Scientist: What catches my eye on this target is a cysteine just where a loop runs into a helix, the second in a Cys-Asn-Gly-Cys stretch. The protein is the HMA domain-containing protein from Acetobacteraceae, and the binder is a small helical minibinder.
Target sequence: MVSMVTFKVDGMSCNGCSGKLQSALSSVPGVSSAQVTLDPAQAAIQYDEQKVTPVALRHVVEDVGFDVIA
Starting binder sequence: NHHRNRRYLRELRRVVRRARRHLERGELNEEAARLMEEAAALAARVAPDRPDDVDFLAYLAENFREKGRRSALRRFVLEAEELIRQQ

Predicted starting complex, target first:
Amino acid sequence: MVSMVTFKVDGMSCNGCSGKLQSALSSVPGVSSAQVTLDPAQAAIQYDEQKVTPVALRHVVEDVGFDVIA
Amino acid sequence: NHHRNRRYLRELRRVVRRARRHLERGELNEEAARLMEEAAALAARVAPDRPDDVDFLAYLAENFREKGRRSALRRFVLEAEELIRQQ
């Protein structure tokens, strides 16, 4: 089953920033798609909930170097 | 121009190596922040043709200055080393 989670990301205002994040999220096993936008600054992720959790995906965002807001 | 870029690249390598040592030692401090900011400024001079990479380094340095997170320092070092390798 594919689920969706959206993270609001702090301070993501540069084109290089969104591309780096999108690539990292798309590479996670269990992620079927990741759409990272600048306006609004967020990552919308479709994932297999039996392979990865929203907590793990949040950690990926943080490991790339961004902060997740609420 | 070529001579100036080689000097900046050598200095960038030196600064990033020092930043890596702070990362390896877990030293999330003012010196690490200063090194990241210096490296970001050097990267802008070394690779003006890669503005997205330079912008990301600048973002990570600012984030580290504000929040002092190991993840920002770690990502900075990895990205800066990759940028250097591409020169």
């Amino acid at each position: 089953m594919v689920s969706m989670v959206t993270f609001k990301v702090d301070g993501m205002s540069c084109n290089g920033c969104s591309g780096k994040l999108q690539s990292a999220l798309s590479s996670v096993p269990g992620v079927s798609s990741a759409q990272v936008t600048l306006d609004p600054a967020q990552a919308a992720i479709q994932y297999d909930e039996q392979k990865v959790t929203p907590v793990a995906l949040r950690h990926v965002v943080e490991d790339v170097g961004f902060d997740v807001i609420a | 121009n070529h001579h100036r870029n080689r000097r900046y690249l050598r200095e960038l390598r030196r600064v990033v190596r020092r930043a890596r040592r702070h990362l390896e030692r877990g030293e999330l401090n003012e010196e690490a922040a200063r090194l990241m900011e210096e490296a970001a400024a050097l990267a802008a001079r070394v690779a003006p043709d890669r503005p997205d990479d330079v912008d990301f380094l600048a973002y990570l340095a600012e984030n580290f200055r504000e929040k002092g997170r190991r993840s920002a320092l770690r990502r900075f070092v990895l990205e800066a080393e990759e940028l250097i390798r591409q020169q």
What does the binder do around that cysteine?

Colleague: The cysteine is the target's Cys17. Binder helix 3 lies over it, with Phe56 and Tyr59 packing there and against the target's Phe66. Around this core the contacts are charged: binder Asp53 and Glu79 pair with the target's Lys20, while binder Lys67 and Arg69 pair with its Asp67. Bear in mind that structures and binding calls alike are computed; no measured affinities support them.

Scientist: Take a first mutant with three swaps in helix 3: Asp52Glu, Leu60Phe and Lys67Glu. Asp52 packs on the target's Asn15 and Gly16, Leu60 only grazes Val64 and Gly65, and Lys67 forms salt bridges with Asp10 and Asp67. Can the set be regarded as beneficial for engagement of the target?

Colleague: No, it is predicted to be detrimental, by a plain margin, so the parent stays. The model gives no trustworthy placement for the new side chains. Lys67Glu is a reasonable suspect, since it puts negative charge where the target is already acidic, but the three swaps can't be separated.

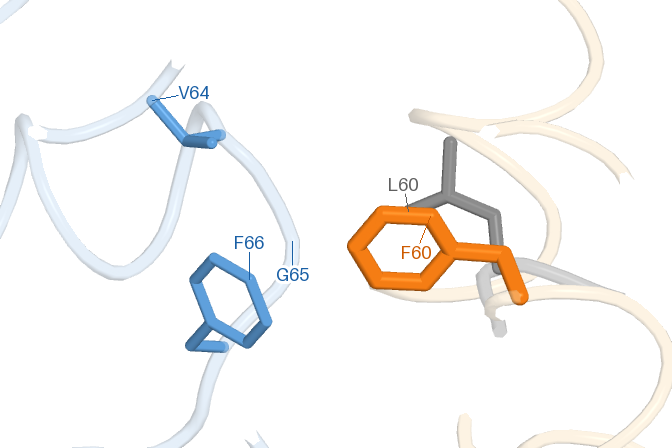
Close-up of binder Leu60Phe, old side chain gray and new one orange, with the target's Val64, Gly65 and Phe66 in blue. Dashes in these pictures mark polar contacts in a single prediction; the text follows the consensus of the predictions, so the two can differ.

Scientist: Next, a single swap at the start of helix 4, Ser71Arg. The serine just brushes the target's Glu62 and Asp63. How would you describe the impact of Ser71Arg on binding?

Colleague: Positive, most likely, and plainly so; Arg71 joins the parent. It now packs on the target's Glu62 and forms a salt bridge with Asp67, while Tyr59 loses its packing on Gly11. A long, positively charged side chain probably suits this acidic edge better than a short, neutral one.

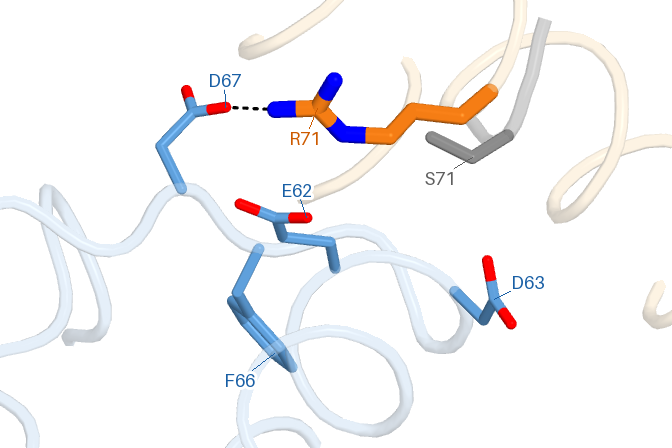
Close-up of binder Ser71Arg, with the target's Glu62, Asp63, Phe66 and Asp67.

Scientist: On that parent, combine Leu60Phe, Asn63Arg and Glu79Arg. Leu60 has its light touch on Val64 and Gly65, Asn63 lies near Gly65 and Asp67, and Glu79, on helix 4, packs on Lys20 and pairs with its charge. Is this variant likely to gain or lose affinity for the target?

Colleague: Likely to lose affinity, by a large predicted margin, and the parent is kept. The new contacts can't be read with confidence. Glu79Arg would set positive charge against the target's Lys20, which may contribute, though the other two swaps could matter as much.

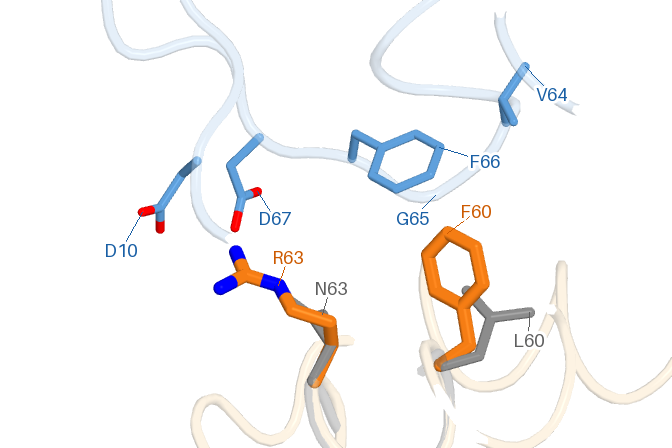
Close-up of binder Asn63Arg and Leu60Phe, the variant laid onto the earlier design's pose, with the target's Asp10, Val64, Gly65, Phe66 and Asp67.

Scientist: Now a more hydrophobic set: Phe56Ile, Arg75Trp and Glu79Trp. Phe56 packs on the target's Cys17, Lys20, Val64 and Phe66; Arg75, on helix 4, packs on Val64; Glu79 holds Lys20. How would binding shift if the binder took these on?

Colleague: It would likely weaken, and by a lot, so the parent is unchanged. There is no dependable pose to show what the new residues touch. One loss is certain from the chemistry: tryptophan has no charge to offer Lys20. How much of the drop that explains is unknown.

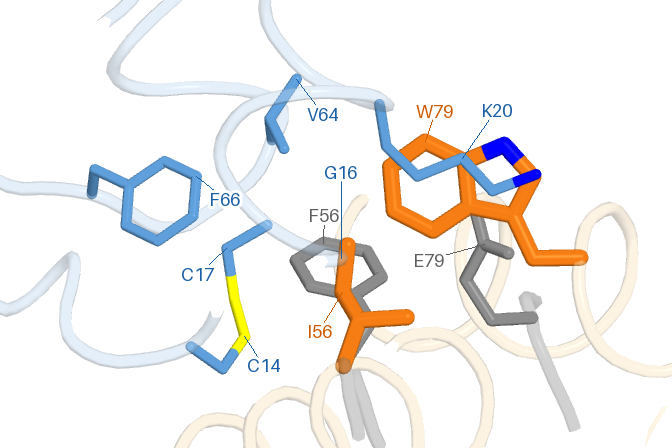
Close-up of binder Phe56Ile and Glu79Trp, with the target's Cys14, Gly16, Cys17, Lys20, Val64 and Phe66.

Scientist: And Phe56Ala, Tyr59Pro and Arg75Asn together? Phe56 and Arg75 have the contacts just described, and Tyr59 packs on the target's Cys17 and Phe66. What is the expected binding outcome?

Colleague: Probably diminished binding, again by a large margin; the parent stands. The modelled interface is too uncertain to list new contacts. Proline tends to disrupt a helix, and position 59 is within helix 3, while alanine removes most of Phe56's bulk. Either could be costly, and this mutant doesn't say which is.

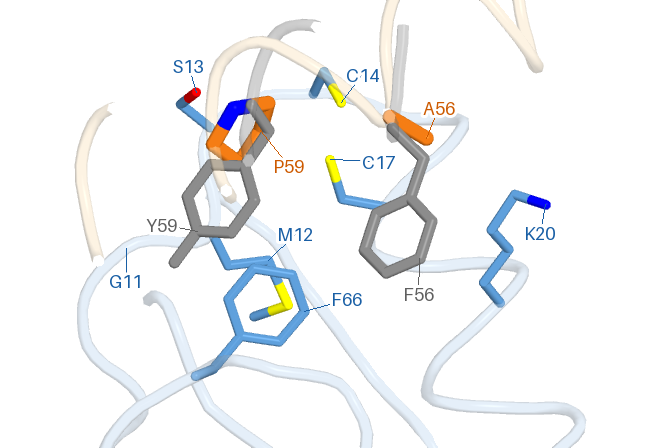
Close-up of binder Tyr59Pro and Phe56Ala, with the target's Gly11, Met12, Ser13, Cys14, Cys17, Lys20 and Phe66.

Scientist: Try Asp52Ser, Phe56Trp and Leu60Thr, all on helix 3. Asp52 now packs on Gly16 alone, Phe56 is in the Cys17 and Phe66 pocket, and Leu60 still only skims Val64 and Gly65. Does this variant represent an improvement in binding to the target?

Colleague: No, a regression in the predictions, and a large one; the parent carries on. The replacements have no reliable placement. Tryptophan keeps the aromatic character but is bulkier than phenylalanine, so fit may be an issue. The other two swaps leave that open.

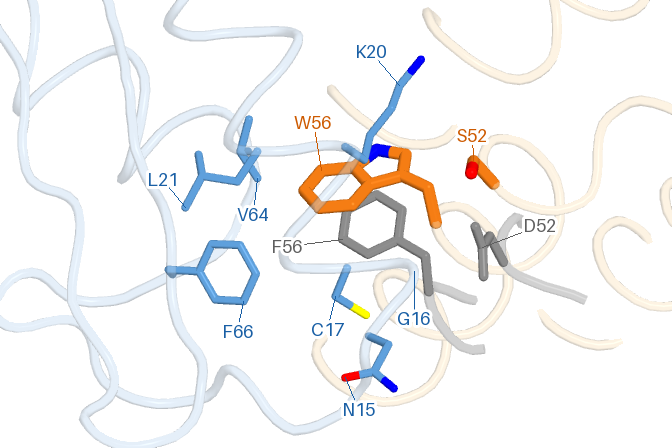
Close-up of binder Phe56Trp and Asp52Ser, with the target's Asn15, Gly16, Cys17, Lys20, Leu21, Val64 and Phe66.

Scientist: Position 75 by itself, then: Arg75Glu. The arginine packs on the target's Val64. Can this swap be regarded as beneficial for engagement?

Colleague: No, it is predicted to be detrimental, plainly though not drastically, and Arg75 stays in the parent. The new contacts can't be trusted. Since this is a lone swap, the loss belongs to it, and the likely reason is charge: Asp63 sits next to Val64 in the target, and a glutamate there would tend to be repelled.

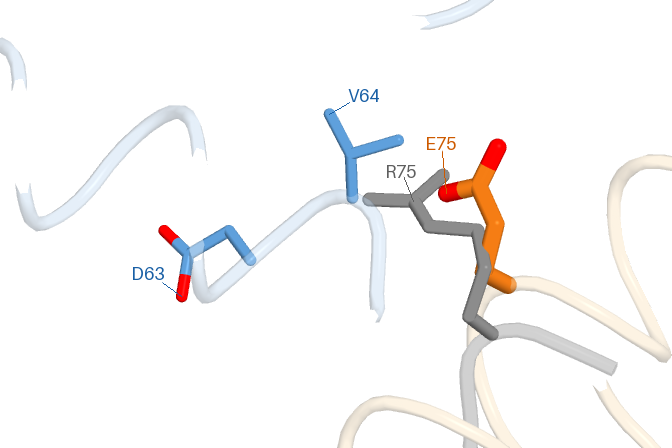
Close-up of binder Arg75Glu, with the target's Asp63 and Val64.

Scientist: Gly68Arg is in the loop between helices 3 and 4, where the glycine has no steady contact with the target. How would you describe its impact on binding?

Colleague: Negligible, most likely, so the parent keeps its glycine. The modelled arginine finds no steady partner either, which fits the flat result.

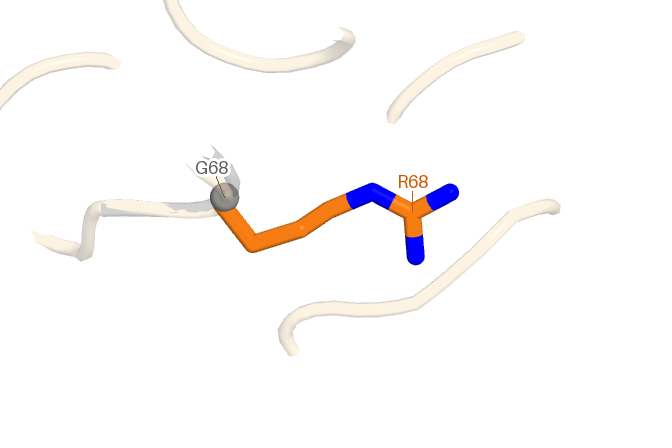
Close-up of binder Gly68Arg, with no target residue close enough to be drawn.

Scientist: Back to the core with Tyr59Met, joined by Lys67Glu and Glu79Asp. Tyr59 packs on Cys17 and Phe66, Lys67 pairs with Asp10 and Asp67, and Glu79 pairs with Lys20. Is the variant likely to gain or lose affinity?

Colleague: Likely to lose affinity, with a large predicted drop; the parent is retained. No new contact can be assigned securely. Lys67Glu again swaps an attractive charge for one that the target's aspartates should repel. That is the clearest liability, but not an isolated one.

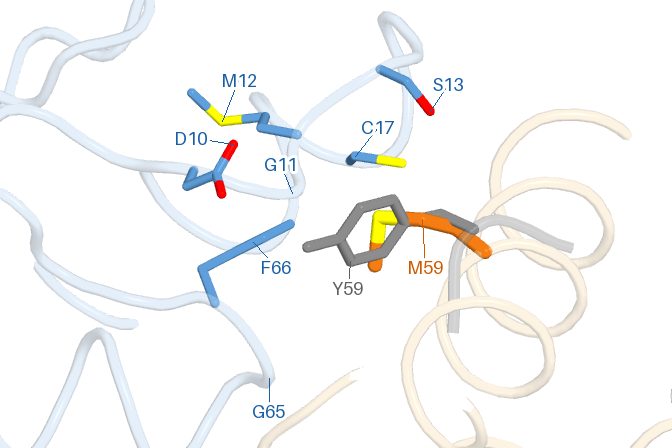
Close-up of binder Tyr59Met, with the target's Asp10, Gly11, Met12, Ser13, Cys17, Gly65 and Phe66.

Scientist: Same position, alone and polar: Tyr59Asn. That gives up an aromatic ring resting on Cys17 and Phe66. How would binding to the target shift?

Colleague: It would probably strengthen, and by a large margin, so Asn59 enters the parent. Its side chain hydrogen-bonds to the backbone of the target's Gly11 and Ser13 and to Ser13's side chain, and still packs on Cys17. Nearby, Leu60 now packs on Gly65, and Asn63 packs on Gly11 and hydrogen-bonds to its backbone. A compact polar side chain seems to suit this loop, enough to outweigh the lost contact with Phe66.

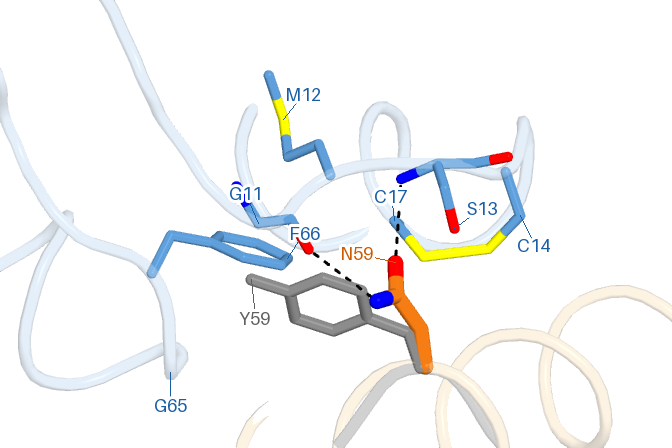
Close-up of binder Tyr59Asn, with the target's Gly11, Met12, Ser13, Cys14, Cys17, Gly65 and Phe66.

Scientist: From the Asn59 parent, take Leu9Ile, Glu62Arg and Glu79Asp. Leu9, on helix 1, has no steady target contact, Glu62 barely reaches Ser13, and Glu79 has its salt bridge with Lys20. What is the expected binding outcome?

Colleague: Probably unchanged binding, so the parent isn't replaced. Asp79 keeps the salt bridge with Lys20, as its like charge would allow. Arg62 gains a hydrogen bond to Ser13, Arg71 packs on Gly65, and Arg75 pairs with Asp63, yet no net gain is predicted. The contacts don't explain why.

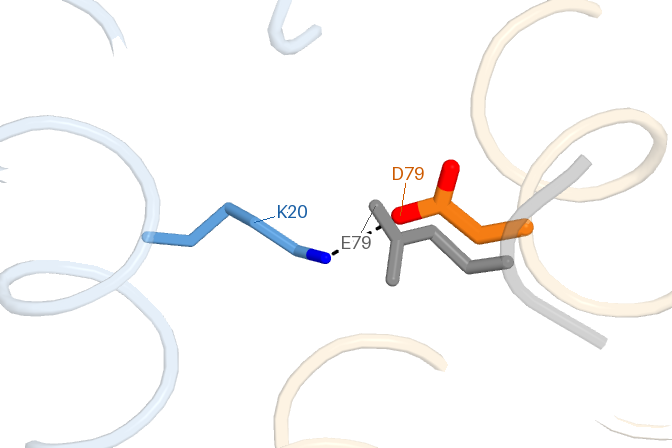
Close-up of binder Glu79Asp, with the target's Lys20.

Scientist: Now Asp52Gln, Phe56Trp and Asn59Thr. Asp52 packs on Gly16, Phe56 on Cys17, Lys20, Val64 and Phe66, and Asn59 has its hydrogen bonds to Gly11 and Ser13. Does the variant represent an improvement?

Colleague: No, a regression, predicted to be large; the parent remains. Gln52 still packs on Gly16, but Trp56 keeps only Lys20 and Val64, and Thr59 keeps only Cys17. Glu79's salt bridge with Lys20 disappears too. The lost hydrogen bonds and core packing probably both hurt, in shares that can't be divided.

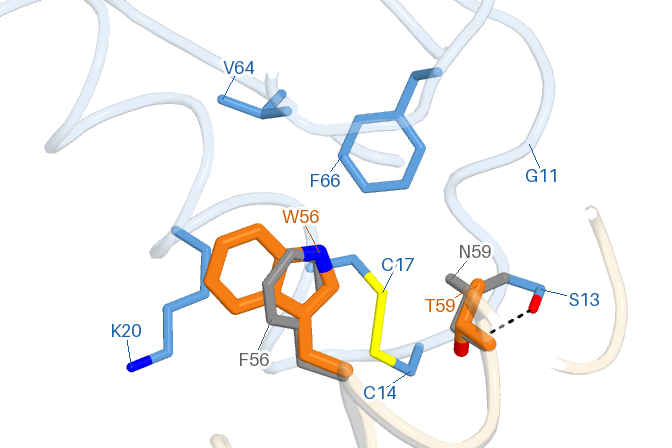
Close-up of binder Phe56Trp and Asn59Thr, with the target's Gly11, Ser13, Cys14, Cys17, Lys20, Val64 and Phe66.

Scientist: Consider Leu9Ile with Arg70Glu and Ala72Val, the last two on helix 4. None of the three original residues has a steady contact with the target. Can the set be regarded as beneficial for engagement?

Colleague: Yes, it is predicted to be beneficial, plainly so, and all three swaps go into the parent. Val72 now packs on the target's Gly65, and Arg71 adds a hydrogen bond to the backbone of Phe66. Ile9 and Glu70 still touch nothing steadily. Valine's extra bulk may help, but the gain belongs to the set.

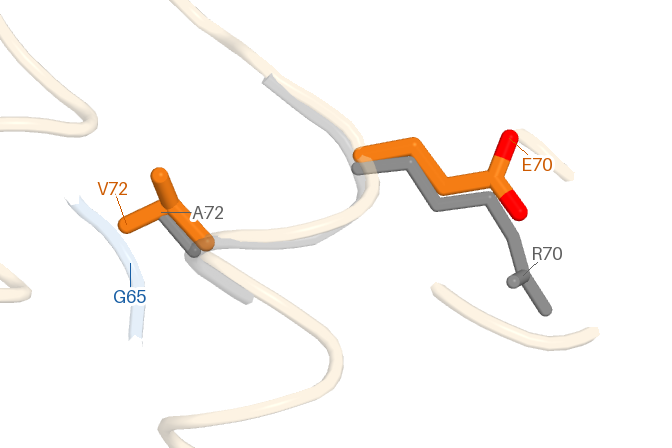
Close-up of binder Ala72Val and Arg70Glu, with the target's Gly65.

Scientist: Leu60Val is a small change on paper. In this parent the leucine packs on Gly65. How would you describe the swap's impact on binding?

Colleague: Negative, most likely, and large; Leu60 stays. Val60 has no steady contact with the target, and Glu79's new packing on Lys20 doesn't make up for it. Valine is shorter, so it probably falls short of Gly65.

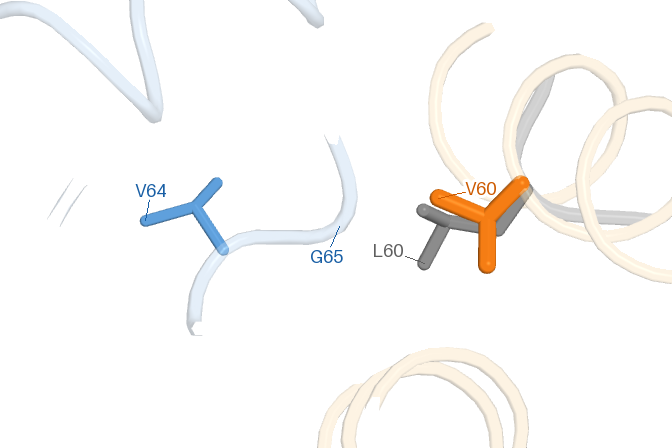
Close-up of binder Leu60Val, with the target's Val64 and Gly65.

Scientist: What about the acidic stretch opening helix 3: Asp52Phe, Asp53Pro and Asp55Asn? Those aspartates pack on Gly16, pair with Lys20 and pack on Cys14, in that order. Is affinity likely to be gained or lost?

Colleague: Likely lost, by a large predicted margin, leaving the parent as it is. Phe52 still packs on Gly16, but Pro53 has no steady contact and Asn55 only skims Cys14 and Cys17. Asn59 picks up packing on Ser13. Losing the charge pairing with Lys20 is a likely part of the cost, though not a proven one.

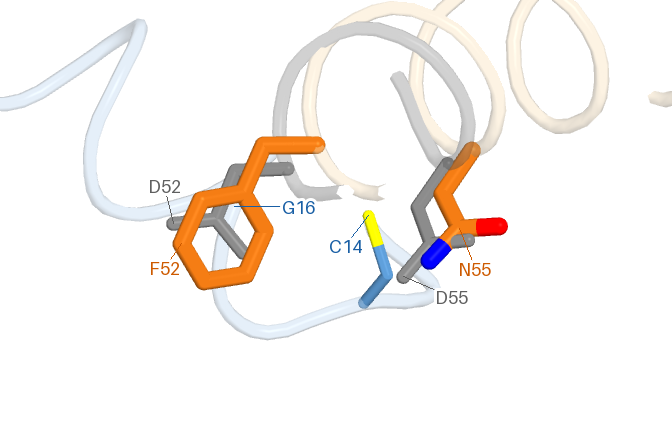
Close-up of binder Asp55Asn and Asp52Phe, with the target's Cys14 and Gly16.

Scientist: And Asp52Glu alone, starting from the same packing on Gly16? How would binding shift?

Colleague: It would probably not shift, so the parent keeps aspartate. Glu52 packs on Gly16 just as Asp52 does, and the charge is the same.

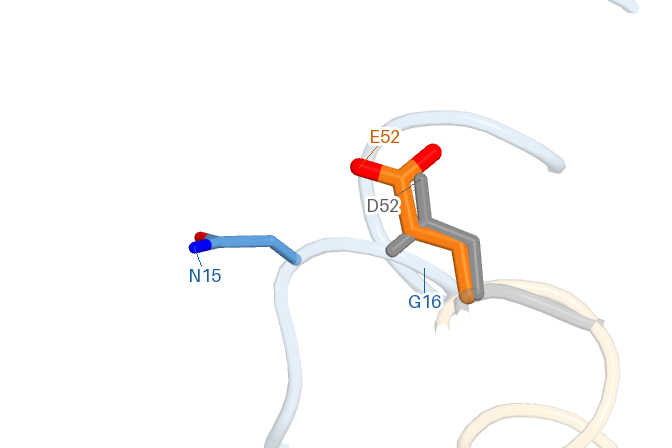
Close-up of binder Asp52Glu, with the target's Asn15 and Gly16.

Scientist: Position 59 once more, with a large aromatic: Asn59Trp. The asparagine hydrogen-bonds to Gly11 and Ser13 and packs on Cys17. What is the expected binding outcome?

Colleague: Probably diminished binding, by a large margin; Asn59 holds its place. Trp59 packs widely, on Gly11, Cys17, Gly65 and Phe66, and keeps a hydrogen bond to Gly11's backbone. But the bonds to Ser13 go, as do Asn63's contacts with Gly11 and Arg71's hydrogen bond to Phe66. The bulky ring probably costs more polar contact than its packing returns.

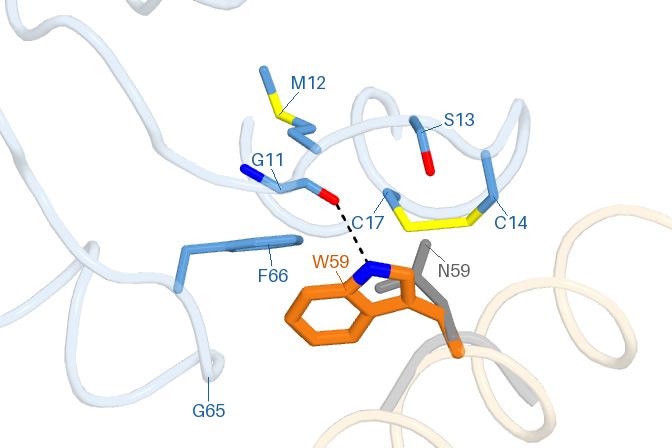
Close-up of binder Asn59Trp, with the target's Gly11, Met12, Ser13, Cys14, Cys17, Gly65 and Phe66.

Scientist: Then Arg69Val, in the loop, where the arginine has a salt bridge with Asp67. Does this variant represent an improvement?

Colleague: No; binding is predicted to be neither better nor worse, and the parent is kept. Val69 touches nothing steadily. Lys67 and Arg71 also pair with Asp67 in the parent, which may be why losing one partner costs so little.

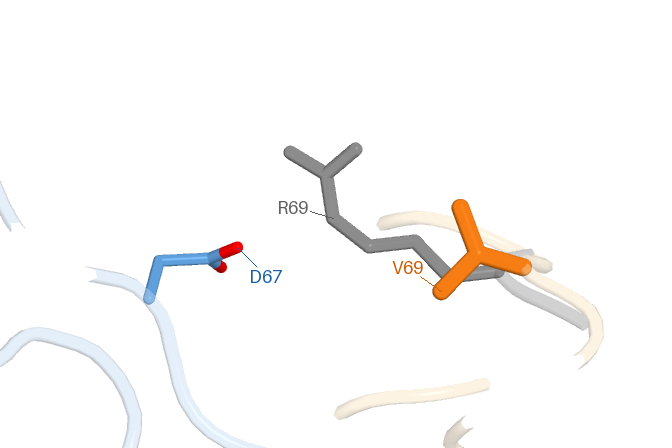
Close-up of binder Arg69Val, with the target's Asp67.

Scientist: So which design comes out on top?

Colleague: The parent carrying Leu9Ile, Tyr59Asn, Arg70Glu, Ser71Arg and Ala72Val, predicted to bind far better than the starting design, with a confidently modelled interface.
Final binder sequence: NHHRNRRYIRELRRVVRRARRHLERGELNEEAARLMEEAAALAARVAPDRPDDVDFLANLAENFREKGRERVLRRFVLEAEELIRQQ

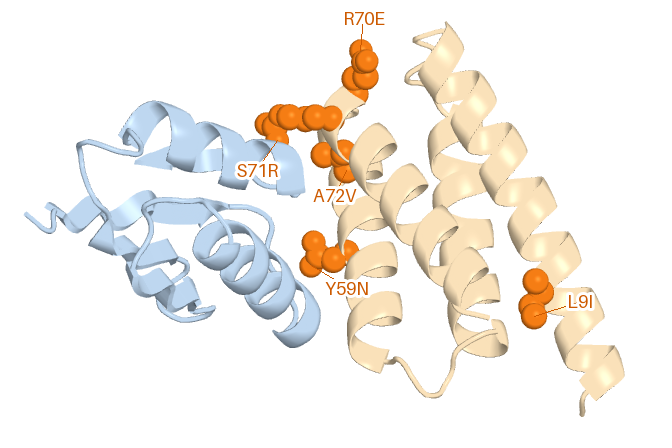
The whole final complex, target pale blue and binder pale orange, with side chains that differ from the start as orange spheres.

Scientist: What does this target want from a binder, then?

Colleague: At the loop before Cys17, the predictions favor a compact polar side chain: Asn59 beats both tyrosine and tryptophan in single swaps. Beside it, Leu60 should stay, since valine alone is costly. Phe56 fills the core, and every mutant that replaces it fares far worse, though always with other swaps alongside.

The target's acidic edge, Asp10, Glu62, Asp63 and Asp67, calls for positive charge. Arg71 helps on its own, and Arg75Glu hurts on its own. Lys67 looks valuable too, but its reversal to glutamate is only seen in groups. Lys20 asks for the opposite: an acid at 79, where aspartate keeps the salt bridge, and probably Asp53 as well.

There is freedom at 52, where glutamate serves as well as aspartate, and in the loop, where Gly68Arg and Arg69Val change little. Val72 is promising but untested alone. The things to avoid are acids facing the acidic edge, bulk at 59, and a shortened side chain at 60.